The target was an ABM (antibiotic biosynthesis monooxygenase) domain-containing protein from a Rhodobiaceae bacterium. Its binding site combined a helical stretch, from the glutamates at one end through a nonpolar patch, with neighbouring strands bearing aromatic and charged side chains.

Target sequence: MSQLVKGERIMAFTFIARMKIHPEKRDTFVEACQELEKATLENEEGCLYYKFYKLRDENSYAVIESFENEELDEAHQQTQHFKDIVPKLMECLDGTYVREFLDPLDS

Starting 77-residue minibinder: QRDELEELRKKVEYFFFIMQNKLDREIQRMRRRIRRDGGDGEEAEEELKFLEEQKERAQKLYNLFKEFFEEMLKLLQ

This is the structural model for those sequences.
């Protein structure tokens, strides 16, 4: 517990993002999610976790993302695979994309 | 042409997504700072309120863009 002053870059940068999808675009959305998961995990060494989930509410999904630090999450958003794939996901959104940041319990 | 309008839409949606992400991060940093320092510093809470207002303003601008895009599609039908 001697890390009471931590807050340094050793903390993982983690969030869950929840979104609703137009039902007629579900297959397109899922394909893009799988493409983004694969590209991110294969090409970004600082990615600790990257996975989309179906939520139990209708037409609702989430992604959980974790990177070694915040700067690596920013770099993720500048990759070519992000720029190529994310617009496909955004086209499927039915209006909501809400992030909730998650801190480690020892922060 | 419709294809060109859709390409523009995608670029604008990407930029709004990035801007919202940056605002989310700044808001989170400010909330952590306020929580950690234990202070009710009026200056820090005013900065947080300003950031939240900027996020709301960006969302309103995005909604106006979506309406503009839809009206342009009607003109092209």
């Amino acid at each position: 517990m001697s890390q009471l002053v931590k807050g340094e870059r050793i903390m993982a940068f983690t969030f869950i993002a929840r979104m609703k999808i137009h039902p007629e675009k579900r297959d397109t959305f899922v394909e893009a999610c799988q493409e983004l998961e694969k590209a991110t995990l294969e090409n970004e060494e600082g990615c600790l976790y990257y996975k989309f989930y179906k939520l139990r509410d209708e037409n609702s999904y989430a992604v959980i993302e974790s990177f070694e630090n915040e700067e690596l999450d920013e770099a993720h958003q500048q990759t070519q695979h992000f720029k190529d794939i994310v617009p496909k996901l955004m086209e499927c959104l039915d209006g909501t994309y809400v992030r909730e940041f998650l801190d480690p319990l020892d922060s | 042409q419709r294809d060109e309008l859709e390409e523009l839409r995608k670029k604008v949606e990407y930029f709004f997504f990035i801007m919202q992400n940056k605002l989310d991060r700044e808001i989170q940093r400010m909330r952590r700072r306020i929580r950690r320092d234990g202070g009710d510093g009026e200056e820090a809470e005013e900065e947080l309120k300003f950031l939240e207002e900027q996020k709301e303003r960006a969302q309103k601008l995005y909604n106006l863009f979506k309406e503009f895009f839809e009206e342009m599609l009607k003109l092209l039908q």

All structures, and every gain, loss or lack of change in binding, were computed rather than measured. Each variant was built on, and compared with, the best design so far, termed the incumbent. Mutations refer to the binder.

## Variant 1

Arg29 to His and Arg35 to Tyr, when placed together in the starting design, left predicted binding about where it was. His29 replaced a salt bridge to target Glu70 with a hydrogen bond, while Tyr35 gave up the salt bridge to target Asp103. Binder Lys10 also lost its salt bridge to target Glu91, and binder Tyr14 gained a hydrogen bond to target Gln78. Neither mutation was retained.

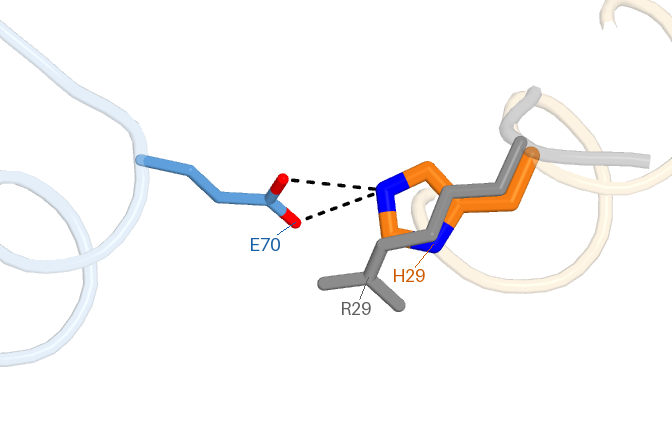
Arg29 to His near target Glu70, with the old side chain in gray, the new one in orange and target residues in blue. In every panel, a dashed line is a polar contact in that particular model; the description keeps to bonds found in a majority of the models.

## Variant 2

For Arg35 to Tyr alone, predicted affinity was essentially unaltered. The salt bridge to target Asp103 again disappeared with no lasting contact in its place, suggesting that this peripheral pairing contributed little. The starting design remained the incumbent.

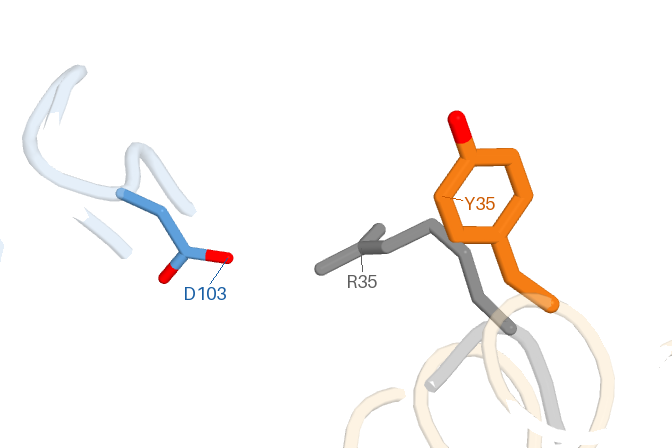
Arg35 to Tyr near target Asp103.

## Variant 3

Edited by Tyr14 to Asp, the binder was expected to bind far less strongly. Tyr14, on the first helix, had rested against target Phe82 and Lys83 and hydrogen-bonded to the backbone of Gln77. The variant could not be placed reliably, plausibly because a short, charged side chain could neither cover that surface nor reach the backbone.

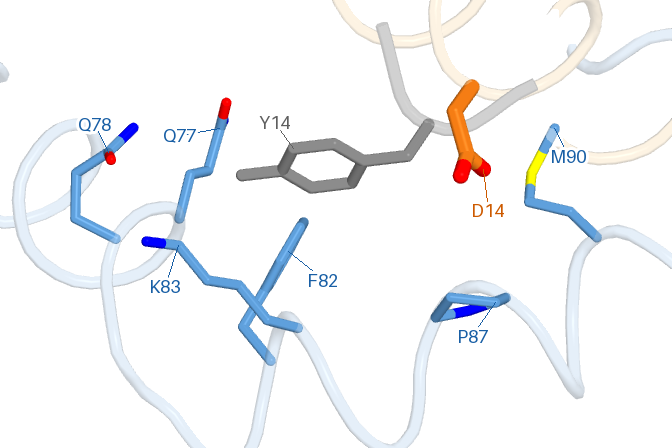
Tyr14 to Asp among target Gln77, Phe82 and Lys83.

## Variant 4

Binding was evaluated for Asn21 to Lys combined with Tyr62 to His, and the pair was predicted to help. Asn21 had hydrogen-bonded to target Gln77 and lain against Gln77 and Arg99. Lys21 still lay against both and formed hydrogen bonds to target Tyr97 and, through the backbone, Arg99, despite the latter's like charge. Position 62, on the second helix, made no persistent contact before or after. The longer reach of lysine may have mattered, but neither mutation was tested alone. Both were carried forward in the new incumbent.

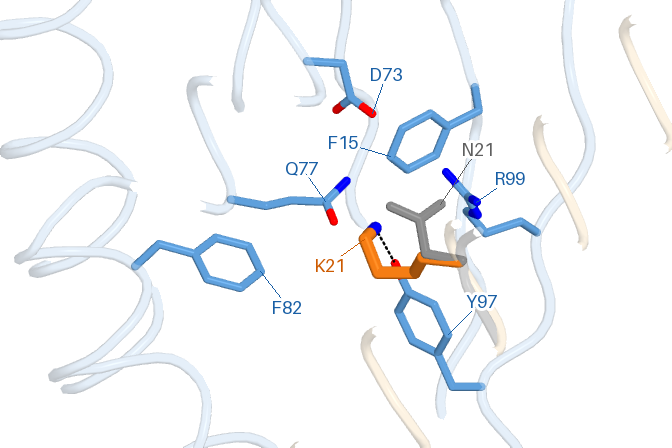
Asn21 to Lys near target Gln77, Tyr97 and Arg99.

## Variant 5

Once Arg32 to Asp was introduced, the design became a weaker binder by prediction. A salt bridge to target Asp103 gave way to two neighbouring negative charges. Their likely repulsion was evidently not offset by a new salt bridge between binder Arg29 and target Glu74, and the mutation was dropped.

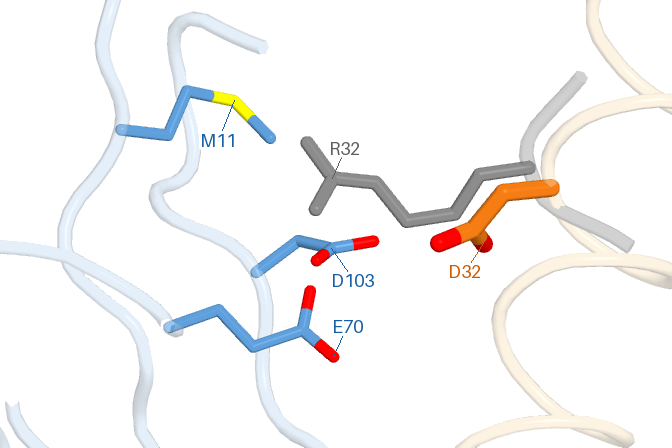
Arg32 to Asp near target Glu70 and Asp103.

## Variant 6

Tyr14 to Arg, placed in the incumbent, shifted computed binding sharply for the worse. Tyr14 had by now settled against target Phe82, Val86 and Pro87, and its replacement left no dependable model of the complex. Since both charges had fared badly here, this nonpolar patch appeared to prefer an uncharged ring.

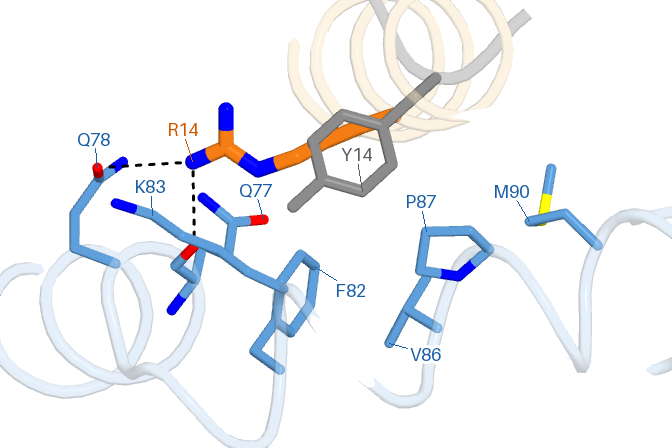
Tyr14 to Arg beside target Phe82, Val86 and Pro87.

## Variant 7

With Gln28 to Ile, predicted affinity was compromised. Ile28 kept glutamine's contact with target Phe101 and also reached Phe13. However, binder Arg25 lost its own contact with that Phe13, and binder Lys21 lost the backbone hydrogen bond to target Arg99. The branched side chain may have gained surface at its neighbours' expense, so Gln28 stayed.

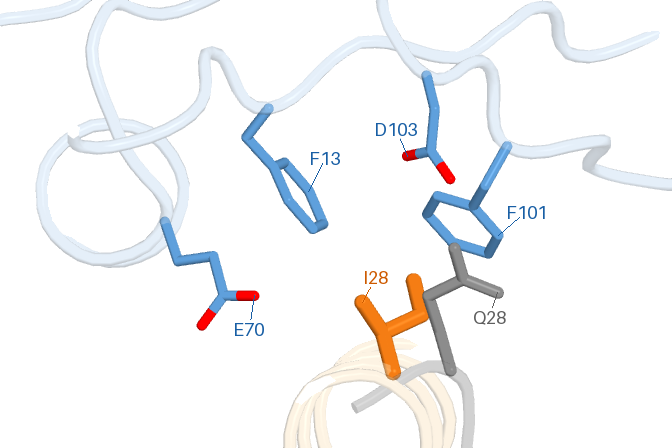
Gln28 to Ile beside target Phe13 and Phe101.

## Variant 8

A binder edited by Asp24 to Glu was expected to bind less strongly. Asp24 had lain against target Phe101, whereas the longer Glu24 lay along target Arg99 and formed a salt bridge with it. The ion pair may have been worth less than the fit against Phe101, although the contacts did not settle this. Asp24 was kept.

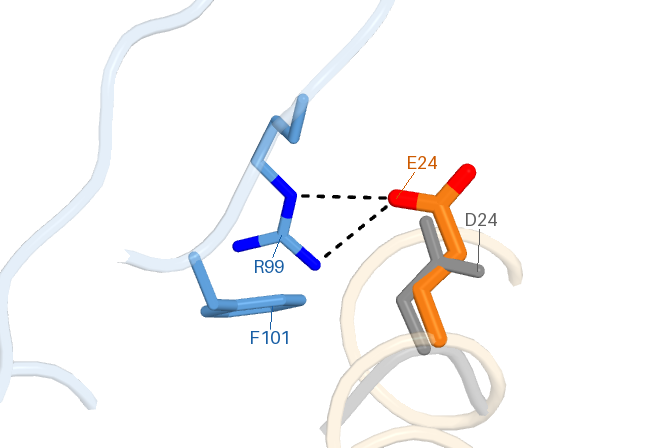
Asp24 to Glu near target Arg99 and Phe101.

## Variant 9

Evaluation of Phe17 to His indicated that it would hurt binding severely. Phe17 had occupied a hydrophobic patch formed by target Val86, Met90 and Tyr97, and the variant yielded no trustworthy bound arrangement. The smaller, more polar imidazole was probably a poor match for these side chains.

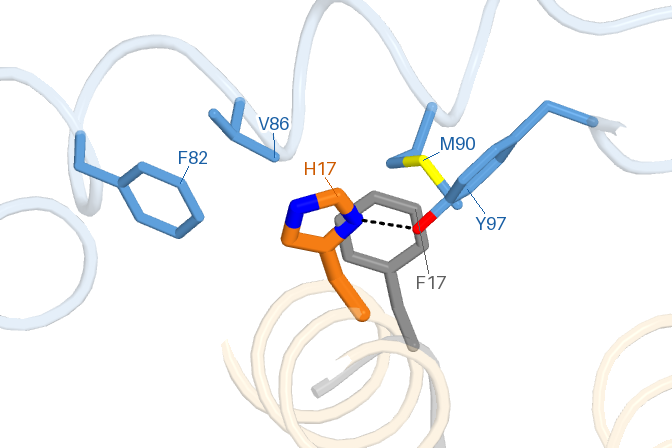
Phe17 to His among target Val86, Met90 and Tyr97.

## Variant 10

Once Glu13 to Pro was introduced, the design was modelled as a far weaker binder, with its position on the target uncertain. Glu13 had only grazed target Met90, so the lost contact hardly explained the result. Proline lacks a backbone amide hydrogen and more likely disrupted the helix that carried the interface.

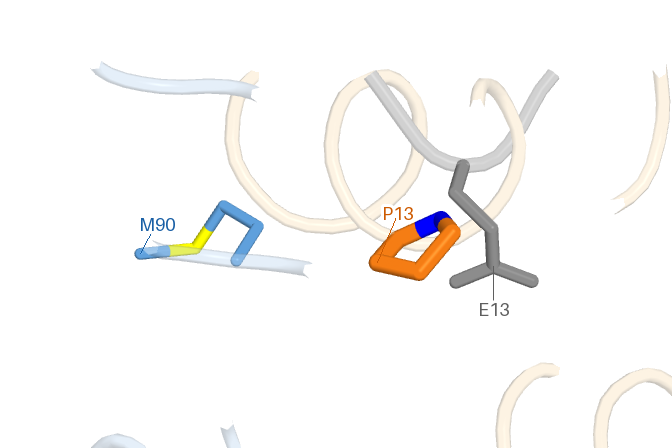
Glu13 to Pro near target Met90.

## Variant 11

Phe17 to Leu, placed in the incumbent, shifted predicted binding very unfavorably, and no reliable complex emerged. Leucine preserved hydrophobicity but lacked the broad ring that had met target Val86, Met90 and Tyr97. Together with the histidine result, this suggested that size and shape mattered as well as nonpolar character.

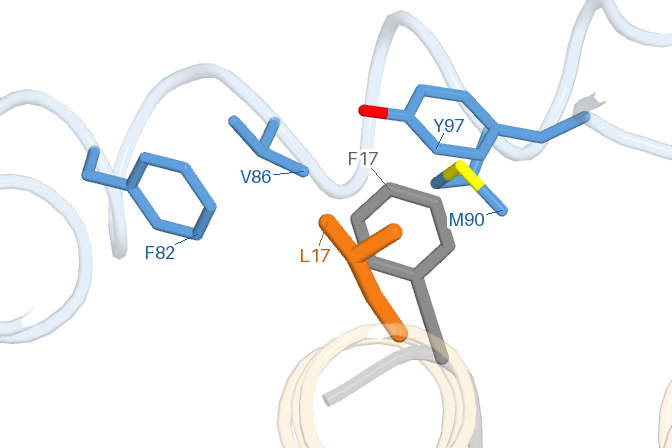
Phe17 to Leu among target Val86, Met90 and Tyr97.

## Variant 12

For Gln1 to Ser together with Phe17 to Glu, computed affinity was severely compromised and the binding mode was unresolved. Gln1, at the binder's terminus, had made no lasting target contact. Placing a carboxylate against target Val86 and Met90 was the likelier cause, given the earlier results at position 17, but the two mutations were not separated.

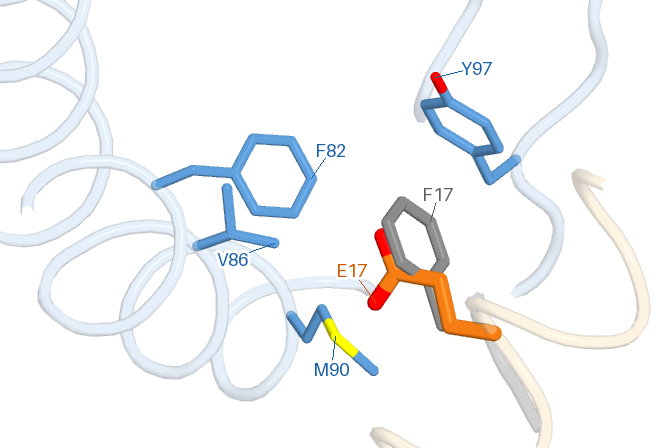
Phe17 to Glu, with the variant laid onto the earlier design's pose, among target Val86, Met90 and Tyr97.

## Variant 13

Edited by Lys10 to Asn, the binder was predicted to bind much less strongly and could not be positioned with confidence. Lys10 had lain against target Glu91, with no salt bridge in this incumbent. Asparagine is shorter, neutral and less favorable in helices, any of which could have contributed, but this modest contact did not account for so large a loss.

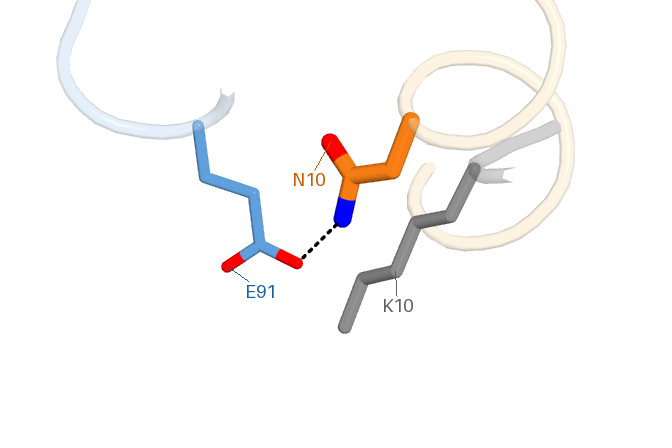
Lys10 to Asn near target Glu91.

## Variant 14

Binding was evaluated for Lys21 to Glu, which was predicted to hurt it. Glu21 hydrogen-bonded to target Gln77 but lost lysine's hydrogen bonds to Tyr97 and Arg99, and the binder shifted on the site. The charge reversal removed a like-charge pairing with target Arg99 only to create another with Asp73, which may explain the loss. The incumbent was unchanged.

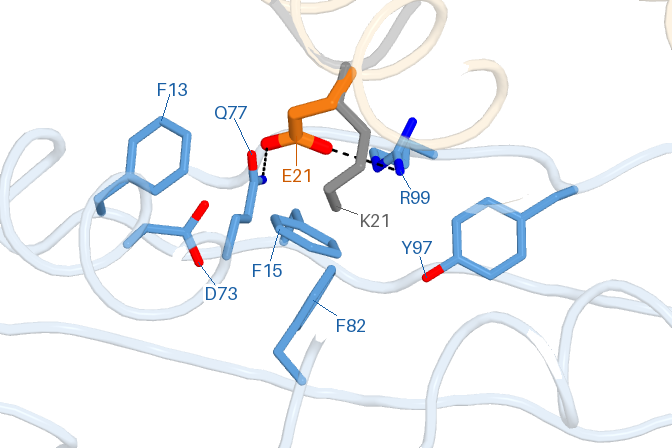
Lys21 to Glu near target Asp73, Gln77 and Arg99.

## Variant 15

Once Phe17 to Tyr was introduced, the design became a tighter binder by prediction. Tyr17 retained contact with target Val86 and Met90 and exchanged Tyr97 for Gln77 and Phe82. The binder shifted, bringing its Arg9 against target Glu91 and its Lys10 and Glu13 against target Pro87. A similar shift had accompanied the loss in variant 14, so movement alone was an unlikely explanation. Unlike histidine, leucine and glutamate, tyrosine preserved the six-membered aromatic ring, and its hydroxyl may have suited the patch's polar rim. This variant became the incumbent.

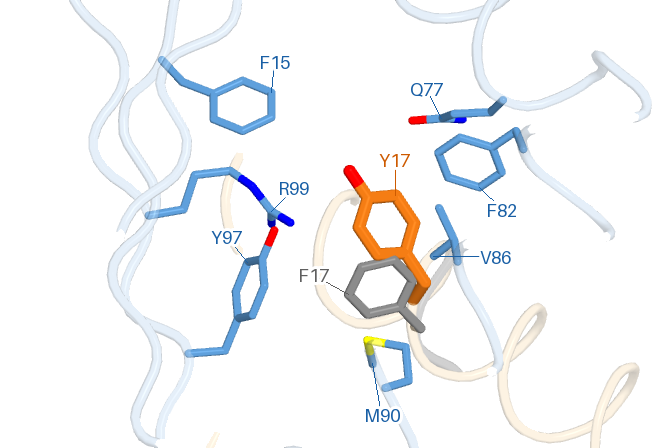
Phe17 to Tyr among target Gln77, Phe82, Val86 and Met90.

## Variant 16

Arg9 to Phe, placed in the new incumbent, moved computed binding steeply downward and left no credible docked structure. Arg9 had lain against target Glu91 and formed a salt bridge with it. Phenylalanine could not complement that charge, which probably contributed to the loss.

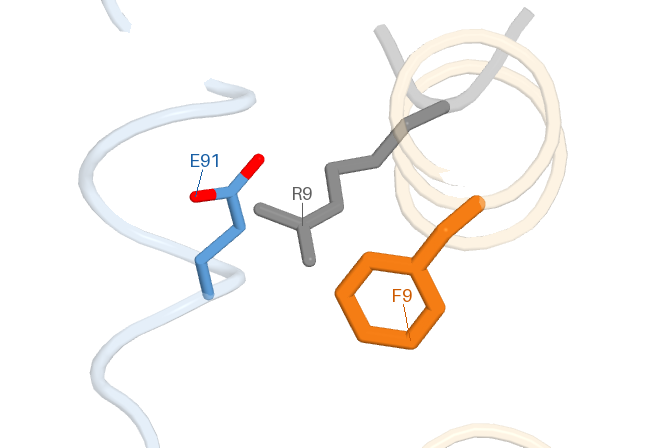
Arg9 to Phe near target Glu91.

## Variant 17

With Lys21 to Tyr, predicted affinity improved. In the incumbent, Lys21 had contacted target Phe15 and Arg99, with a salt bridge to Asp73 and a hydrogen bond to Gln77. Tyr21 instead lay against target Phe13, Gln77 and Arg99. Binder Tyr17 gained a hydrogen bond to Arg99, while binder Glu70 lost a salt bridge to target Lys25. A neutral ring may have filled the space between target Asp73 and Arg99 without repelling either, as glutamate and lysine respectively could. The mutation was carried forward.

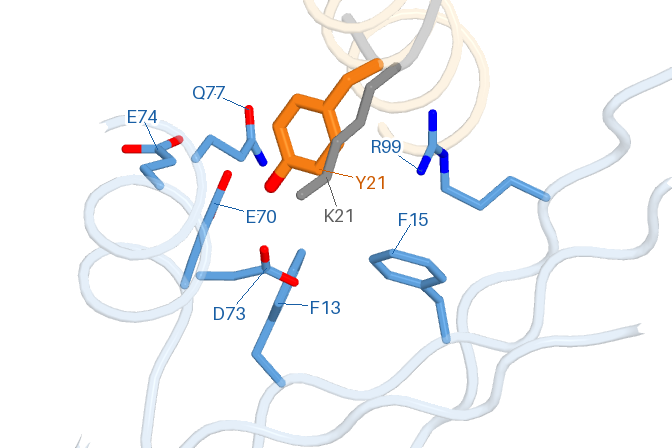
Lys21 to Tyr among target Phe13, Asp73, Gln77 and Arg99.

## Variant 18

Edited by Met30 to Thr, the binder was expected to bind about as strongly as before. Neither side chain made a persistent target contact, consistent with a first-helix position outside the interface. The incumbent was retained.

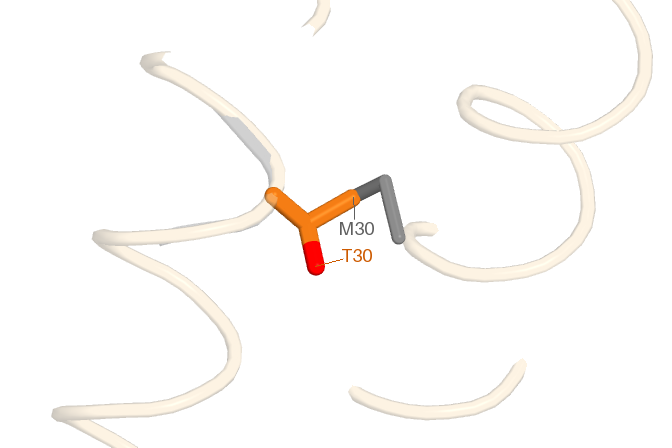
Met30 to Thr, with no target residue close enough to be drawn.

## Final design and preferences of the site

Variant 17 was the best design overall, carrying Phe17 to Tyr, Asn21 to Tyr (by way of lysine) and Tyr62 to His. It was predicted to bind far better than the starting design, with a confidently modelled interface. The second helix also took part, with binder Gln59 reaching target Gly95, His62 resting on Met90, and Lys66 hydrogen-bonding to the backbone of Met90 and Leu93.

Final sequence: QRDELEELRKKVEYFFYIMQYKLDREIQRMRRRIRRDGGDGEEAEEELKFLEEQKERAQKLHNLFKEFFEEMLKLLQ

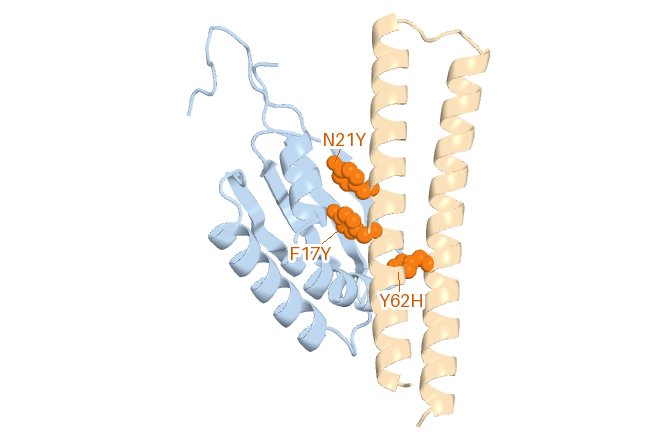
The final complex, with the target in pale blue, the binder in pale orange and side chains that differ from the start as orange spheres.

The predictions favored an unbroken helix presenting large aromatic side chains along one face. Binder Tyr14 covered target Phe82 and Lys83, Tyr17 met Phe82, Val86 and Met90, and Tyr21 lay against Phe13, Gln77 and Arg99. Around this core, they favored long, basic residues at binder positions 9 and 10, near target Glu91 and Pro87, and the original Asp24 and Gln28 beside target Phe101. The tested changes at positions 29, 30 and 35 made little difference.

The predictions argued against charge at position 14, smaller side chains at 17, proline at 13, and acidic residues at 21 or 32, near target Asp73 and Asp103 respectively. An added salt bridge or hydrophobic contact at the edge did not by itself improve predicted binding, and the gains came in variants that altered the central positions 17 and 21.